Side-chain substitutions in an antibody Fv modelled against a bacterial toxin

The target, a bacterial toxin or one domain of it: MRNKRIEFNTEKNDWLKKERGISFEEVIRAIESEAGLLDDVQHSLHKHQHVFVINMRGYAYNVPYVEDEEKIFLKTAYPSRKAKKIYKLK

The starting Fv, with each chain numbered sequentially: VH: EVQLVQSGAEVKKPGSSVKVSCKASGYTFTSSIMNWVRQAPGQGLEWMGEILLRSGTTFYAQKFQGRVTITADKSTSTAYMELSSLRSEDTAVYYCARIDTAGPNEWHLDYWGQGTTVTVSS VL: DIQMTQSPSSLSASVGDRVTITCRISENAGNDLAWYQQKPGKAPKLLIYAADNLEDGVPSRFSGSGSGTDFTLTISSLQPEDFATYYCQHMKYARLTFGQGTKLEIK

Predicted starting complex, target first:
Amino acid sequence: MRNKRIEFNTEKNDWLKKERGISFEEVIRAIESEAGLLDDVQHSLHKHQHVFVINMRGYAYNVPYVEDEEKIFLKTAYPSRKAKKIYKLK
Amino acid sequence: EVQLVQSGAEVKKPGSSVKVSCKASGYTFTSSIMNWVRQAPGQGLEWMGEILLRSGTTFYAQKFQGRVTITADKSTSTAYMELSSLRSEDTAVYYCARIDTAGPNEWHLDYWGQGTTVTVSS
Amino acid sequence: DIQMTQSPSSLSASVGDRVTITCRISENAGNDLAWYQQKPGKAPKLLIYAADNLEDGVPSRFSGSGSGTDFTLTISSLQPEDFATYYCQHMKYARLTFGQGTKLEIK
Repeated sequence: MRNKRIEFNTEKNDWLKKERGISFEEVIRAIESEAGLLDDVQHSLHKHQHVFVINMRGYAYNVPYVEDEEKIFLKTAYPSRKAKKIYKLK
Repeated sequence: EVQLVQSGAEVKKPGSSVKVSCKASGYTFTSSIMNWVRQAPGQGLEWMGEILLRSGTTFYAQKFQGRVTITADKSTSTAYMELSSLRSEDTAVYYCARIDTAGPNEWHLDYWGQGTTVTVSS
Repeated sequence: DIQMTQSPSSLSASVGDRVTITCRISENAGNDLAWYQQKPGKAPKLLIYAADNLEDGVPSRFSGSGSGTDFTLTISSLQPEDFATYYCQHMKYARLTFGQGTKLEIK
């Protein structure tokens, strides 16, 4: 899984930069680091999707994604106060 | 001990391509990000792009998008940077430099190759 | 685009002097700033990461400070081997940006 190519929509990435001050590039770096990737879970509402839980700059983010045989496609990224508490980030 | 050893100096003509290699040793190659940084004579450092070695994902500086290709061979722990459509202003020293992803999530270039001089002349 | 401006562009100082170099970033960088030393004909060498953390093997006369948009590298007592060019570096959106460099010459 972590050896697959990671892709995303560039318009969504521009939106994330403008509206949330984050980027998928930063998300990918967190996914690929030992301290950055906190968990990888099944999406509670969209059972065909999974969620990376990541640490970026001391805060937790949920990153919904879909996967095929060759690649992972990131849907979005948003902060999660629940995840920050669960994974005990300061 | 971490080492990054680059290929030797190159002299190229305008319009051609150059491919510089960077062989890594002393650490787990795929637990890193390899960056390429160049420096023209008398000038500062200019970031060109990087490869995230676990997934093969690449990011390029906008200035070089379309001309630079960064690749890696995990079996030889070697990263490559290819710059095409060379011009005289591409004359520079080209460095590889790594970011360690096995440790804390702090993003800095802790080890550098010795540099590869590329001279583009007619 | 992130703009990074170092001040001064060059300076001359004597052995034993306290030297201060600044780096200003066009956006809030938090503490995500590194300092590098480059001697002529050599690759850059990491000095300071995360604004104020001294890299292993770097002499304690080097220190970093600052957060947000303004950062400082200080050499508390300049030594002859500190003749070099110094660069600050920031990363945002997975793009690395370097300052233009500060050339330090020993009088």

All structures and changes in binding described here were computed predictions, not laboratory measurements.

The first design, heavy p.Arg54Leu + light p.Tyr93Lys, underperformed the starting Fv in silico. In CDR-H2, Arg54 had hydrogen-bonded to the backbone of target Glu32, although it lay near the like charge of target Arg2. In CDR-L3, Tyr93 had rested against target Lys17, Ile22 and Ser23. The variant could not be placed reliably. Leucine cannot make that side-chain bond, and lysine may have been repelled by target Lys17.

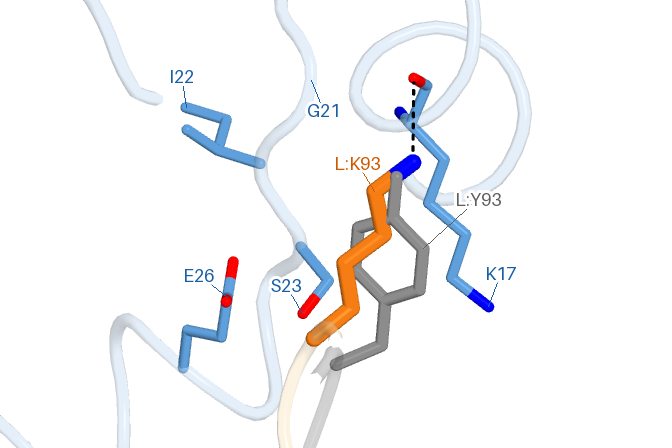
Light p.Tyr93Lys with target Lys17, Gly21, Ile22, Ser23 and Glu26, the old side chain in gray, the new in orange and the target residues in blue. Each close-up shows one of several predicted models, with close polar atoms joined by dashes; the text counts only contacts that most of the models share.

For heavy p.Leu52Arg + heavy p.Phe59Tyr + light p.Tyr93Ala, predicted affinity was lower, and the starting Fv remained the incumbent. Leu52 of CDR-H2 had lain against Ile28, Arg29 and Glu32 of a target helix, with Phe59 against target Glu25. No dependable complex emerged. Placing a positive charge near target Arg29 and removing the light-chain ring were both plausible causes.

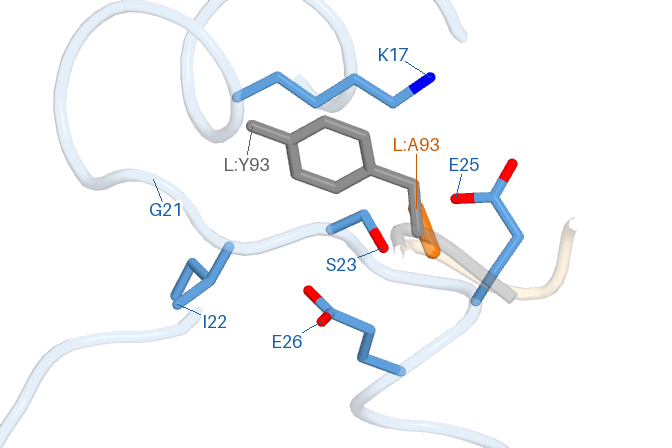
Light p.Tyr93Ala, superimposed on the earlier pose, with target Lys17, Gly21, Ile22, Ser23, Glu25 and Glu26.

Heavy p.Leu52Ala + heavy p.Leu53Trp was expected to be a weaker binder. Alanine was probably too short to cover the helical surface that Leu52 had occupied, while tryptophan added bulk where Leu53 had only brushed target Glu32. The binding position became uncertain, leaving both explanations open.

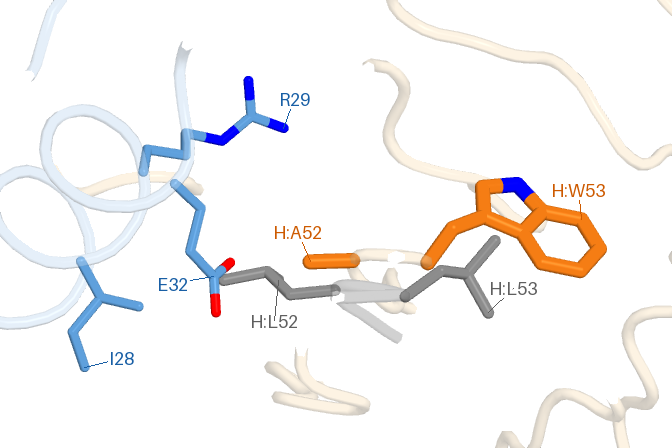
Heavy p.Leu52Ala + heavy p.Leu53Trp with target Ile28, Arg29 and Glu32.

In CDR-H3, heavy p.Ala102Asp + heavy p.Asn105Leu had a negative predicted effect. Ala102 had grazed target Glu34, and Asn105 had lightly met target Ser33, Ala35, Gly36 and Asn55. These faint contacts did little to explain why the complex became ill defined, although an aspartate near Glu34 may have been repelled.

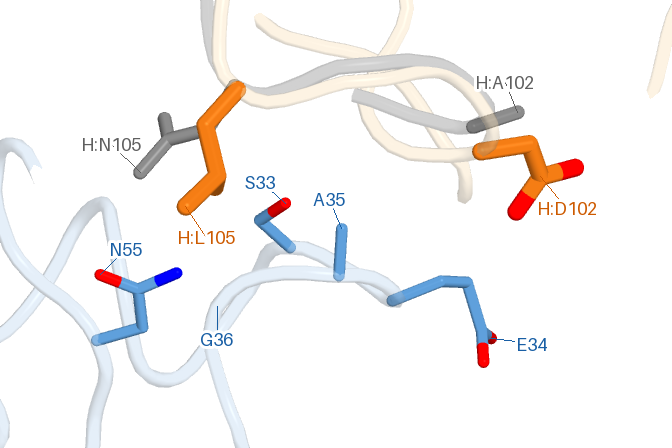
Heavy p.Ala102Asp + heavy p.Asn105Leu with target Ser33, Glu34, Ala35, Gly36 and Asn55.

By the model, heavy p.Leu52Asn + heavy p.Thr57Val was less likely to bind, and its placement was unreliable. Thr57 of CDR-H2 had been in marginal contact with target Ile6, Ile28 and Glu32, a partly nonpolar setting that might suit valine. Asparagine, however, brought a polar amide where Leu52 had met target Ile28, which could have masked any benefit.

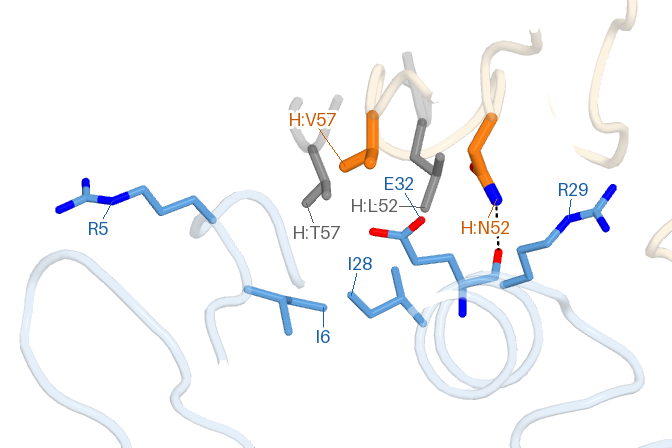
Heavy p.Leu52Asn + heavy p.Thr57Val with target Arg5, Ile6, Ile28, Arg29 and Glu32.

The combination heavy p.Glu50Ile + heavy p.Arg54Ser + heavy p.Phe59Leu underperformed in silico. It removed the carboxylate of CDR-H2 Glu50, which had formed a salt bridge with target Arg29, shortened the side chain that had reached target Glu32, and replaced the ring beside target Glu25. No trustworthy structure resulted. Leaving Arg29 without its counter-charge may have been costly, but that change was not isolated.

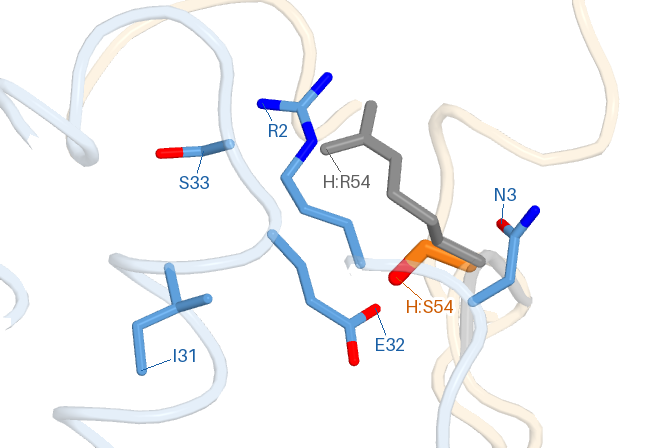
Heavy p.Arg54Ser, superimposed on the earlier pose, with target Arg2, Asn3, Ile31, Glu32 and Ser33.

With heavy p.Ser31Arg + heavy p.Thr57Ile, predicted affinity was much higher, and this design became the incumbent. Ser31 of CDR-H1 had lacked a steady partner, whereas arginine formed a salt bridge with target Glu34. Ile57 settled against target Ile6 and Ile28, which threonine had only skimmed. The backbones of heavy Leu53 and Ser55 gained hydrogen bonds to target Glu32, and heavy Phe59 reached target Ile28, while heavy Ile33 and Trp107 drew away from target Arg29 and Ser33, respectively. Charge pairing and nonpolar burial could each have contributed.

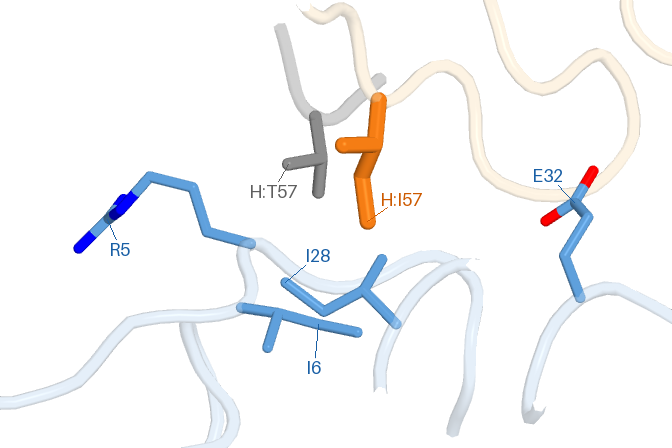
Heavy p.Thr57Ile with target Arg5, Ile6, Ile28 and Glu32.

Against the new incumbent, heavy p.Arg54Ile + heavy p.Pro104Leu + light p.Lys92His had a strongly negative predicted effect. Arg54 had by now combined hydrogen bonds to target Glu32 with a salt bridge to target Glu34. Pro104 of CDR-H3 had only grazed target Ala35, and Lys92 of CDR-L3 had done the same at target Gly21, Glu26 and Arg57. The variant found no convincing position, perhaps for lack of the arginine, though replacing proline could also have loosened its loop.

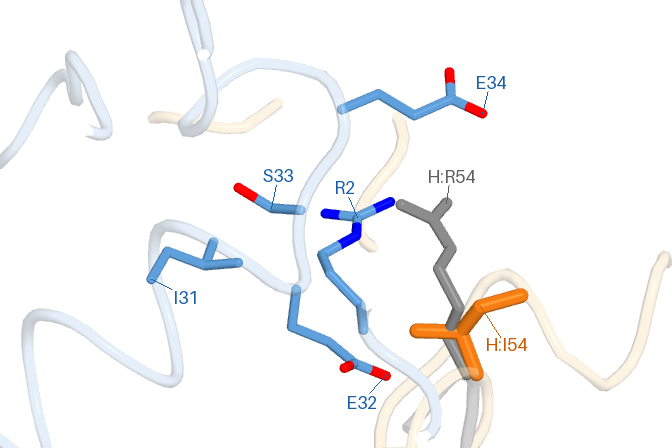
Heavy p.Arg54Ile, superimposed on the earlier pose, with target Arg2, Ile31, Glu32, Ser33 and Glu34.

The single substitution light p.Ala94Ser made the Fv far less likely to bind, by the model. The methyl group of this CDR-L3 alanine had fitted against target Glu25 and Arg29. With one added hydroxyl, the complex could no longer be modelled with confidence. The site may have been too tight for it, or may have buried it without a hydrogen-bonding partner.

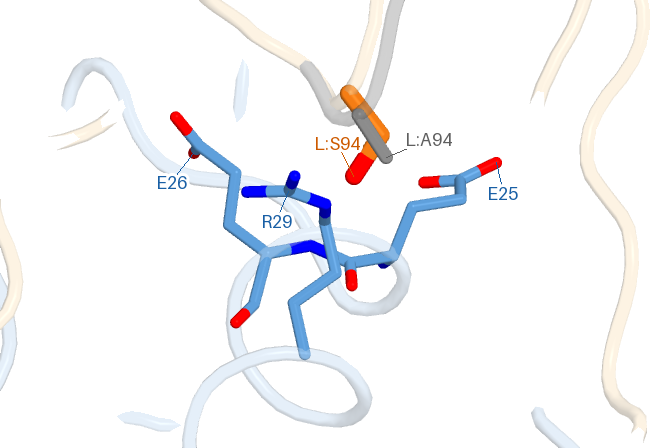
Light p.Ala94Ser with target Glu25, Glu26 and Arg29.

Heavy p.Glu106Leu outperformed the incumbent in silico and replaced it. Despite its complementary charge, Glu106 of CDR-H3 had hardly engaged target Arg29. Leucine lay against target Arg29 and Ser33, and its backbone hydrogen-bonded to Arg29. Arginine has a nonpolar stem as well as a charged tip, and with heavy Glu50 already supplying a counter-charge, covering the residue was apparently worth more than another acid.

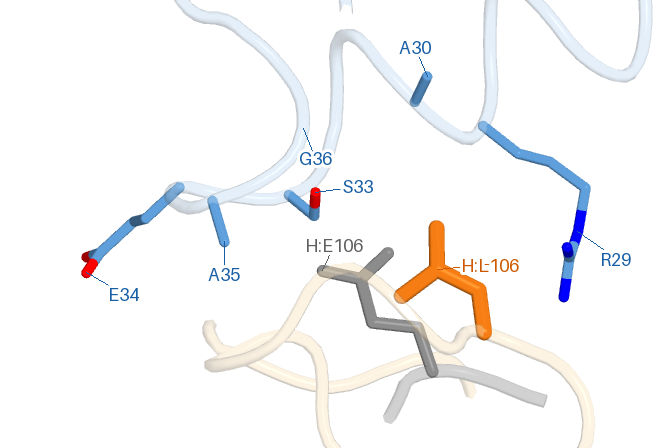
Heavy p.Glu106Leu with target Arg29, Ala30, Ser33, Glu34, Ala35 and Gly36.

Predicted affinity was far lower for heavy p.Phe59Trp + light p.Lys92Leu + light p.Tyr93Ile, which had no well-defined binding mode. Phe59 had spanned target Glu25, Ile28 and Arg29. Tyr93 had covered target Lys17, Gly21, Ile22 and Ser23, with a bond from its backbone to target Glu26, while Lys92 had been peripheral. Tryptophan may have crowded the helix, or branched isoleucine may have replaced a flat ring poorly.

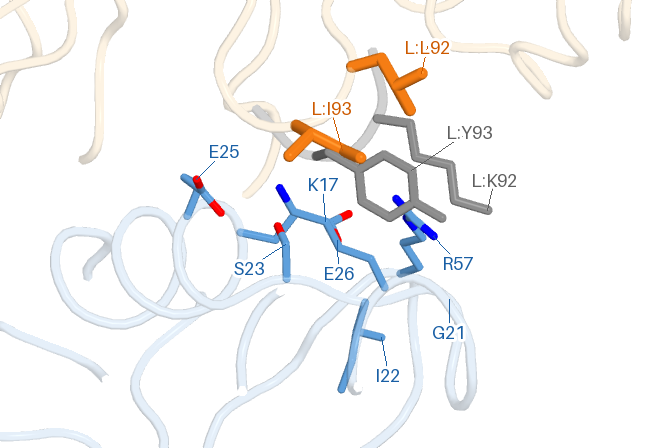
Light p.Lys92Leu + light p.Tyr93Ile with target Lys17, Gly21, Ile22, Ser23, Glu25, Glu26 and Arg57.

Heavy p.Ile57Ala, made alone, was expected to be a much weaker binder. Alanine kept no steady contact where isoleucine had met target Ile6 and Ile28. Heavy Leu53 also lost its backbone bond to target Glu32, and heavy Phe59 parted from target Ile28 and Arg29. A sizeable nonpolar side chain at this position thus seemed both to fill the patch and to seat the rest of CDR-H2.

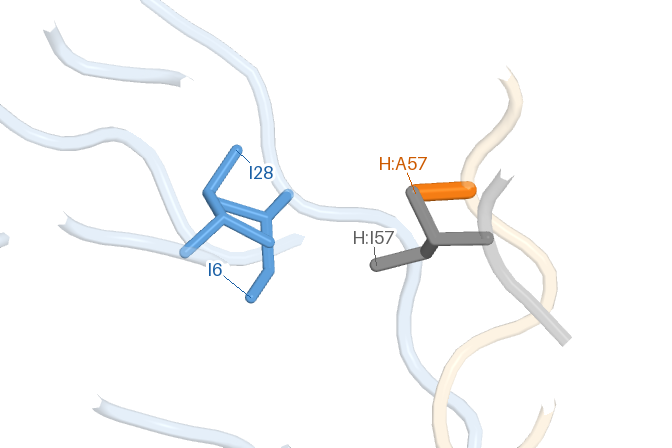
Heavy p.Ile57Ala with target Ile6 and Ile28.

The predicted effect of heavy p.Glu50Asp + heavy p.Gly103Asn + light p.Tyr93Thr was sharply negative. Aspartate kept the charge of Glu50 but may have been too short to reach target Arg29. Asparagine added a side chain where Gly103 of CDR-H3 had passed near target Ser33 and Ala35, and threonine offered much less surface than the Tyr93 ring. Without a reliable structure, these possibilities could not be separated.

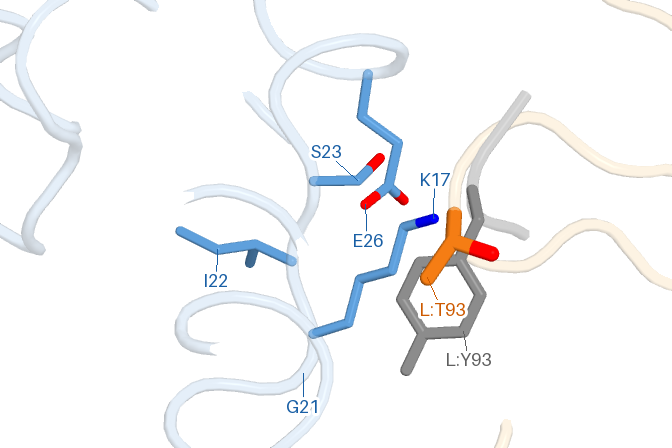
Light p.Tyr93Thr with target Lys17, Gly21, Ile22, Ser23 and Glu26.

In silico, heavy p.Ser32Asn + heavy p.Thr101Leu underperformed by a wide margin. Asn32 of CDR-H1 lost the faint contact of serine with target Glu32. Leu101 of CDR-H3 kept threonine's contact with target Ser33 and its backbone bond to target Glu34, and also reached Glu32. Heavy Ile33 and Trp107 closed on target Arg29, but heavy Leu52 left it, and the backbones of heavy Leu53 and Arg54 lost their bonds to Glu32. The new contacts seemed to come at the expense of the CDR-H2 fit.

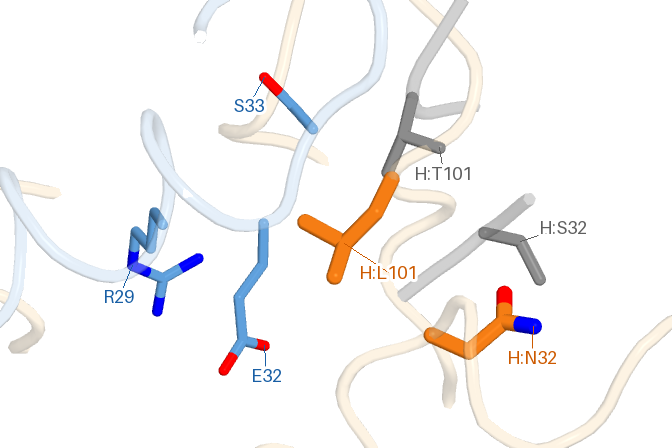
Heavy p.Ser32Asn + heavy p.Thr101Leu with target Arg29, Glu32 and Ser33.

Heavy p.Pro104Asp + light p.Tyr93Thr was much less likely to bind, by the model, and yielded no credible complex. Pro104 had come to rest against target Ala35, and aspartate put a charge by that nonpolar contact. Threonine again removed the ring beside target Lys17 and Ile22, so either substitution could have been responsible.

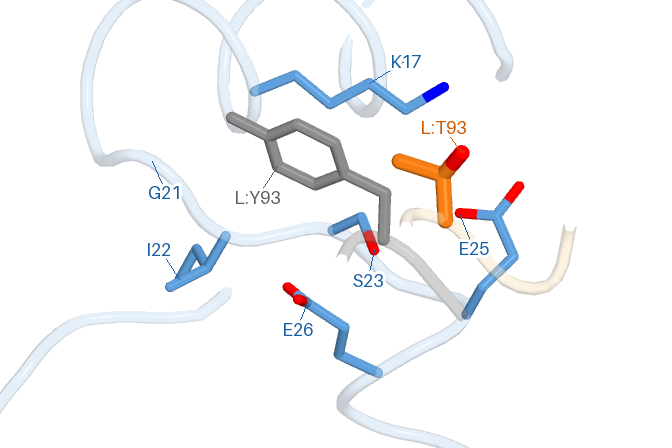
Light p.Tyr93Thr with target Lys17, Gly21, Ile22, Ser23, Glu25 and Glu26.

Light p.Gly30Asp + light p.Asp32Met + light p.Lys92Leu was expected to be a stronger binder and became the incumbent. The salt bridge to target Arg57 moved within CDR-L1, from Asp32 to Asp30, where glycine had made no lasting contact. Met32 stayed against Arg57, and Leu92 only brushed target Glu26 and Arg57. An acid, a nonpolar neighbor and the removal of a nearby positive charge plausibly suited this arginine, although their separate contributions were unknown.

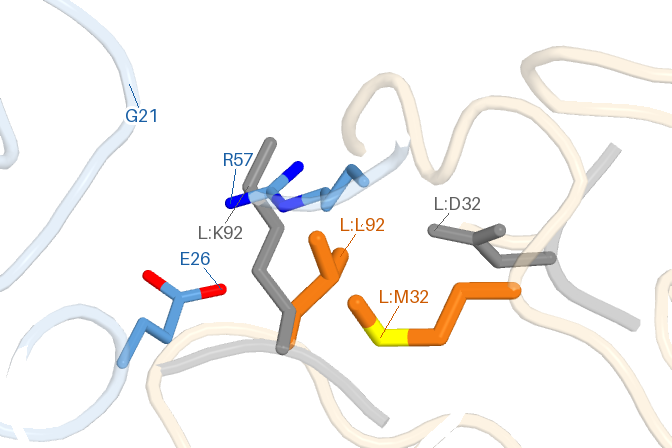
Light p.Asp32Met + light p.Lys92Leu with target Gly21, Glu26 and Arg57.

For heavy p.Ile33Asp + light p.Leu92His + light p.Ala94Asn, predicted affinity was much lower and the binding position was unresolved. Ile33 of CDR-H1 had lightly touched target Arg29 and Glu32, so aspartate faced a like charge as well as an opposite one. Leu92 had been marginal, but Ala94 had sat against target Glu25. Asparagine there may have repeated the difficulty seen with serine.

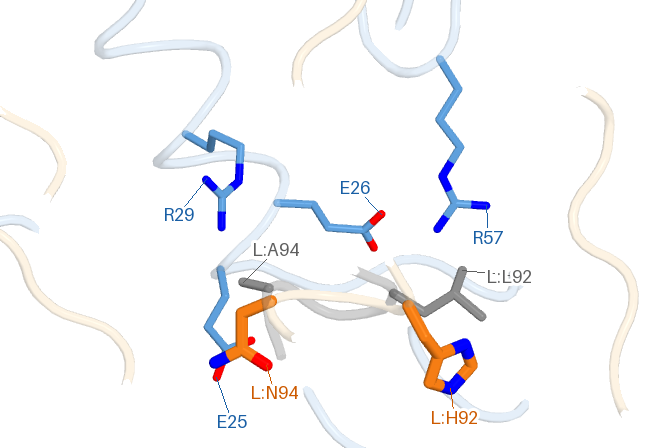
Light p.Leu92His + light p.Ala94Asn with target Glu25, Glu26, Arg29 and Arg57.

Heavy p.Ala102Leu + light p.Tyr93Phe left predicted affinity essentially unchanged, and the incumbent was retained. Leu102 only skimmed target Ser33 and Ala35, adding little to the glancing contact of alanine. Phe93 preserved tyrosine's contacts with target Lys17, Gly21, Ile22 and Ser23 and its backbone bond to target Glu26, suggesting that the ring mattered more than the hydroxyl.

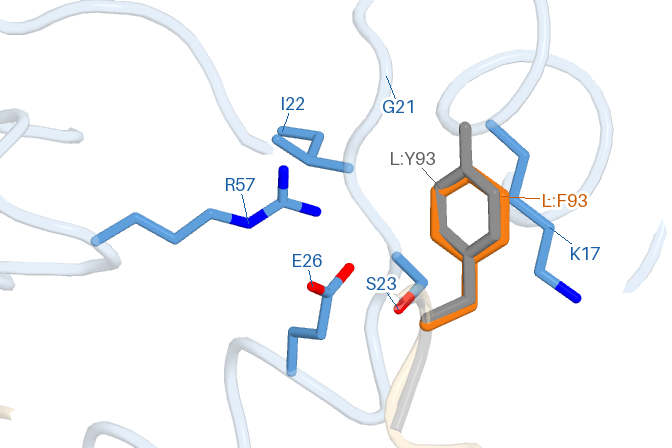
Light p.Tyr93Phe with target Lys17, Gly21, Ile22, Ser23, Glu26 and Arg57.

The best design overall carried heavy p.Ser31Arg + heavy p.Thr57Ile + heavy p.Glu106Leu + light p.Gly30Asp + light p.Asp32Met + light p.Lys92Leu. Its interface was modelled with confidence, and it far outperformed the starting Fv in silico.

Its sequences were: VH: EVQLVQSGAEVKKPGSSVKVSCKASGYTFTRSIMNWVRQAPGQGLEWMGEILLRSGITFYAQKFQGRVTITADKSTSTAYMELSSLRSEDTAVYYCARIDTAGPNLWHLDYWGQGTTVTVSS VL: DIQMTQSPSSLSASVGDRVTITCRISENADNMLAWYQQKPGKAPKLLIYAADNLEDGVPSRFSGSGSGTDFTLTISSLQPEDFATYYCQHMLYARLTFGQGTKLEIK

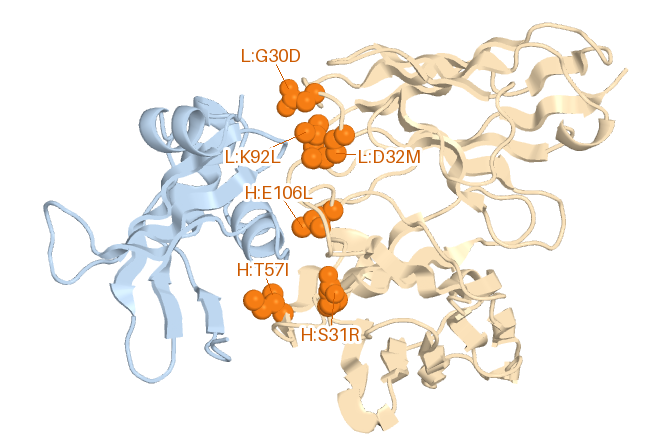
The whole final complex, with the target in pale blue, the binder in pale orange and the side chains that differ from the start as orange spheres.

The predictions favored a binder that covered the target helix from Glu25 to Glu32 with nonpolar side chains and paired the exposed charges. The clearest evidence came from single substitutions: a sizeable aliphatic residue at heavy 57 for target Ile6 and Ile28, leucine rather than glutamate at heavy 106 for target Arg29 and Ser33, and a small nonpolar residue at light 94 beside target Glu25. Heavy Leu52 and Phe59 extended this cover, and light 93 appeared to need an aromatic ring against target Lys17 and the Gly21 to Ser23 loop.

The favored charge pairs joined heavy Glu50 to target Arg29, heavy Arg31 to target Glu34, and light Asp30, supported by light Met32, to target Arg57. Heavy Leu53, Arg54 and Ser55 held target Glu32 through hydrogen bonds, and heavy Thr101 bonded backbone to backbone with target Glu34. The predictions argued against trimming heavy 57 to alanine or making light 94 polar. Less directly, since those substitutions came in combinations, they disfavored replacing heavy Glu50, Leu52 or Arg54, removing the ring at light 93, and adding bulk that unseated CDR-H2.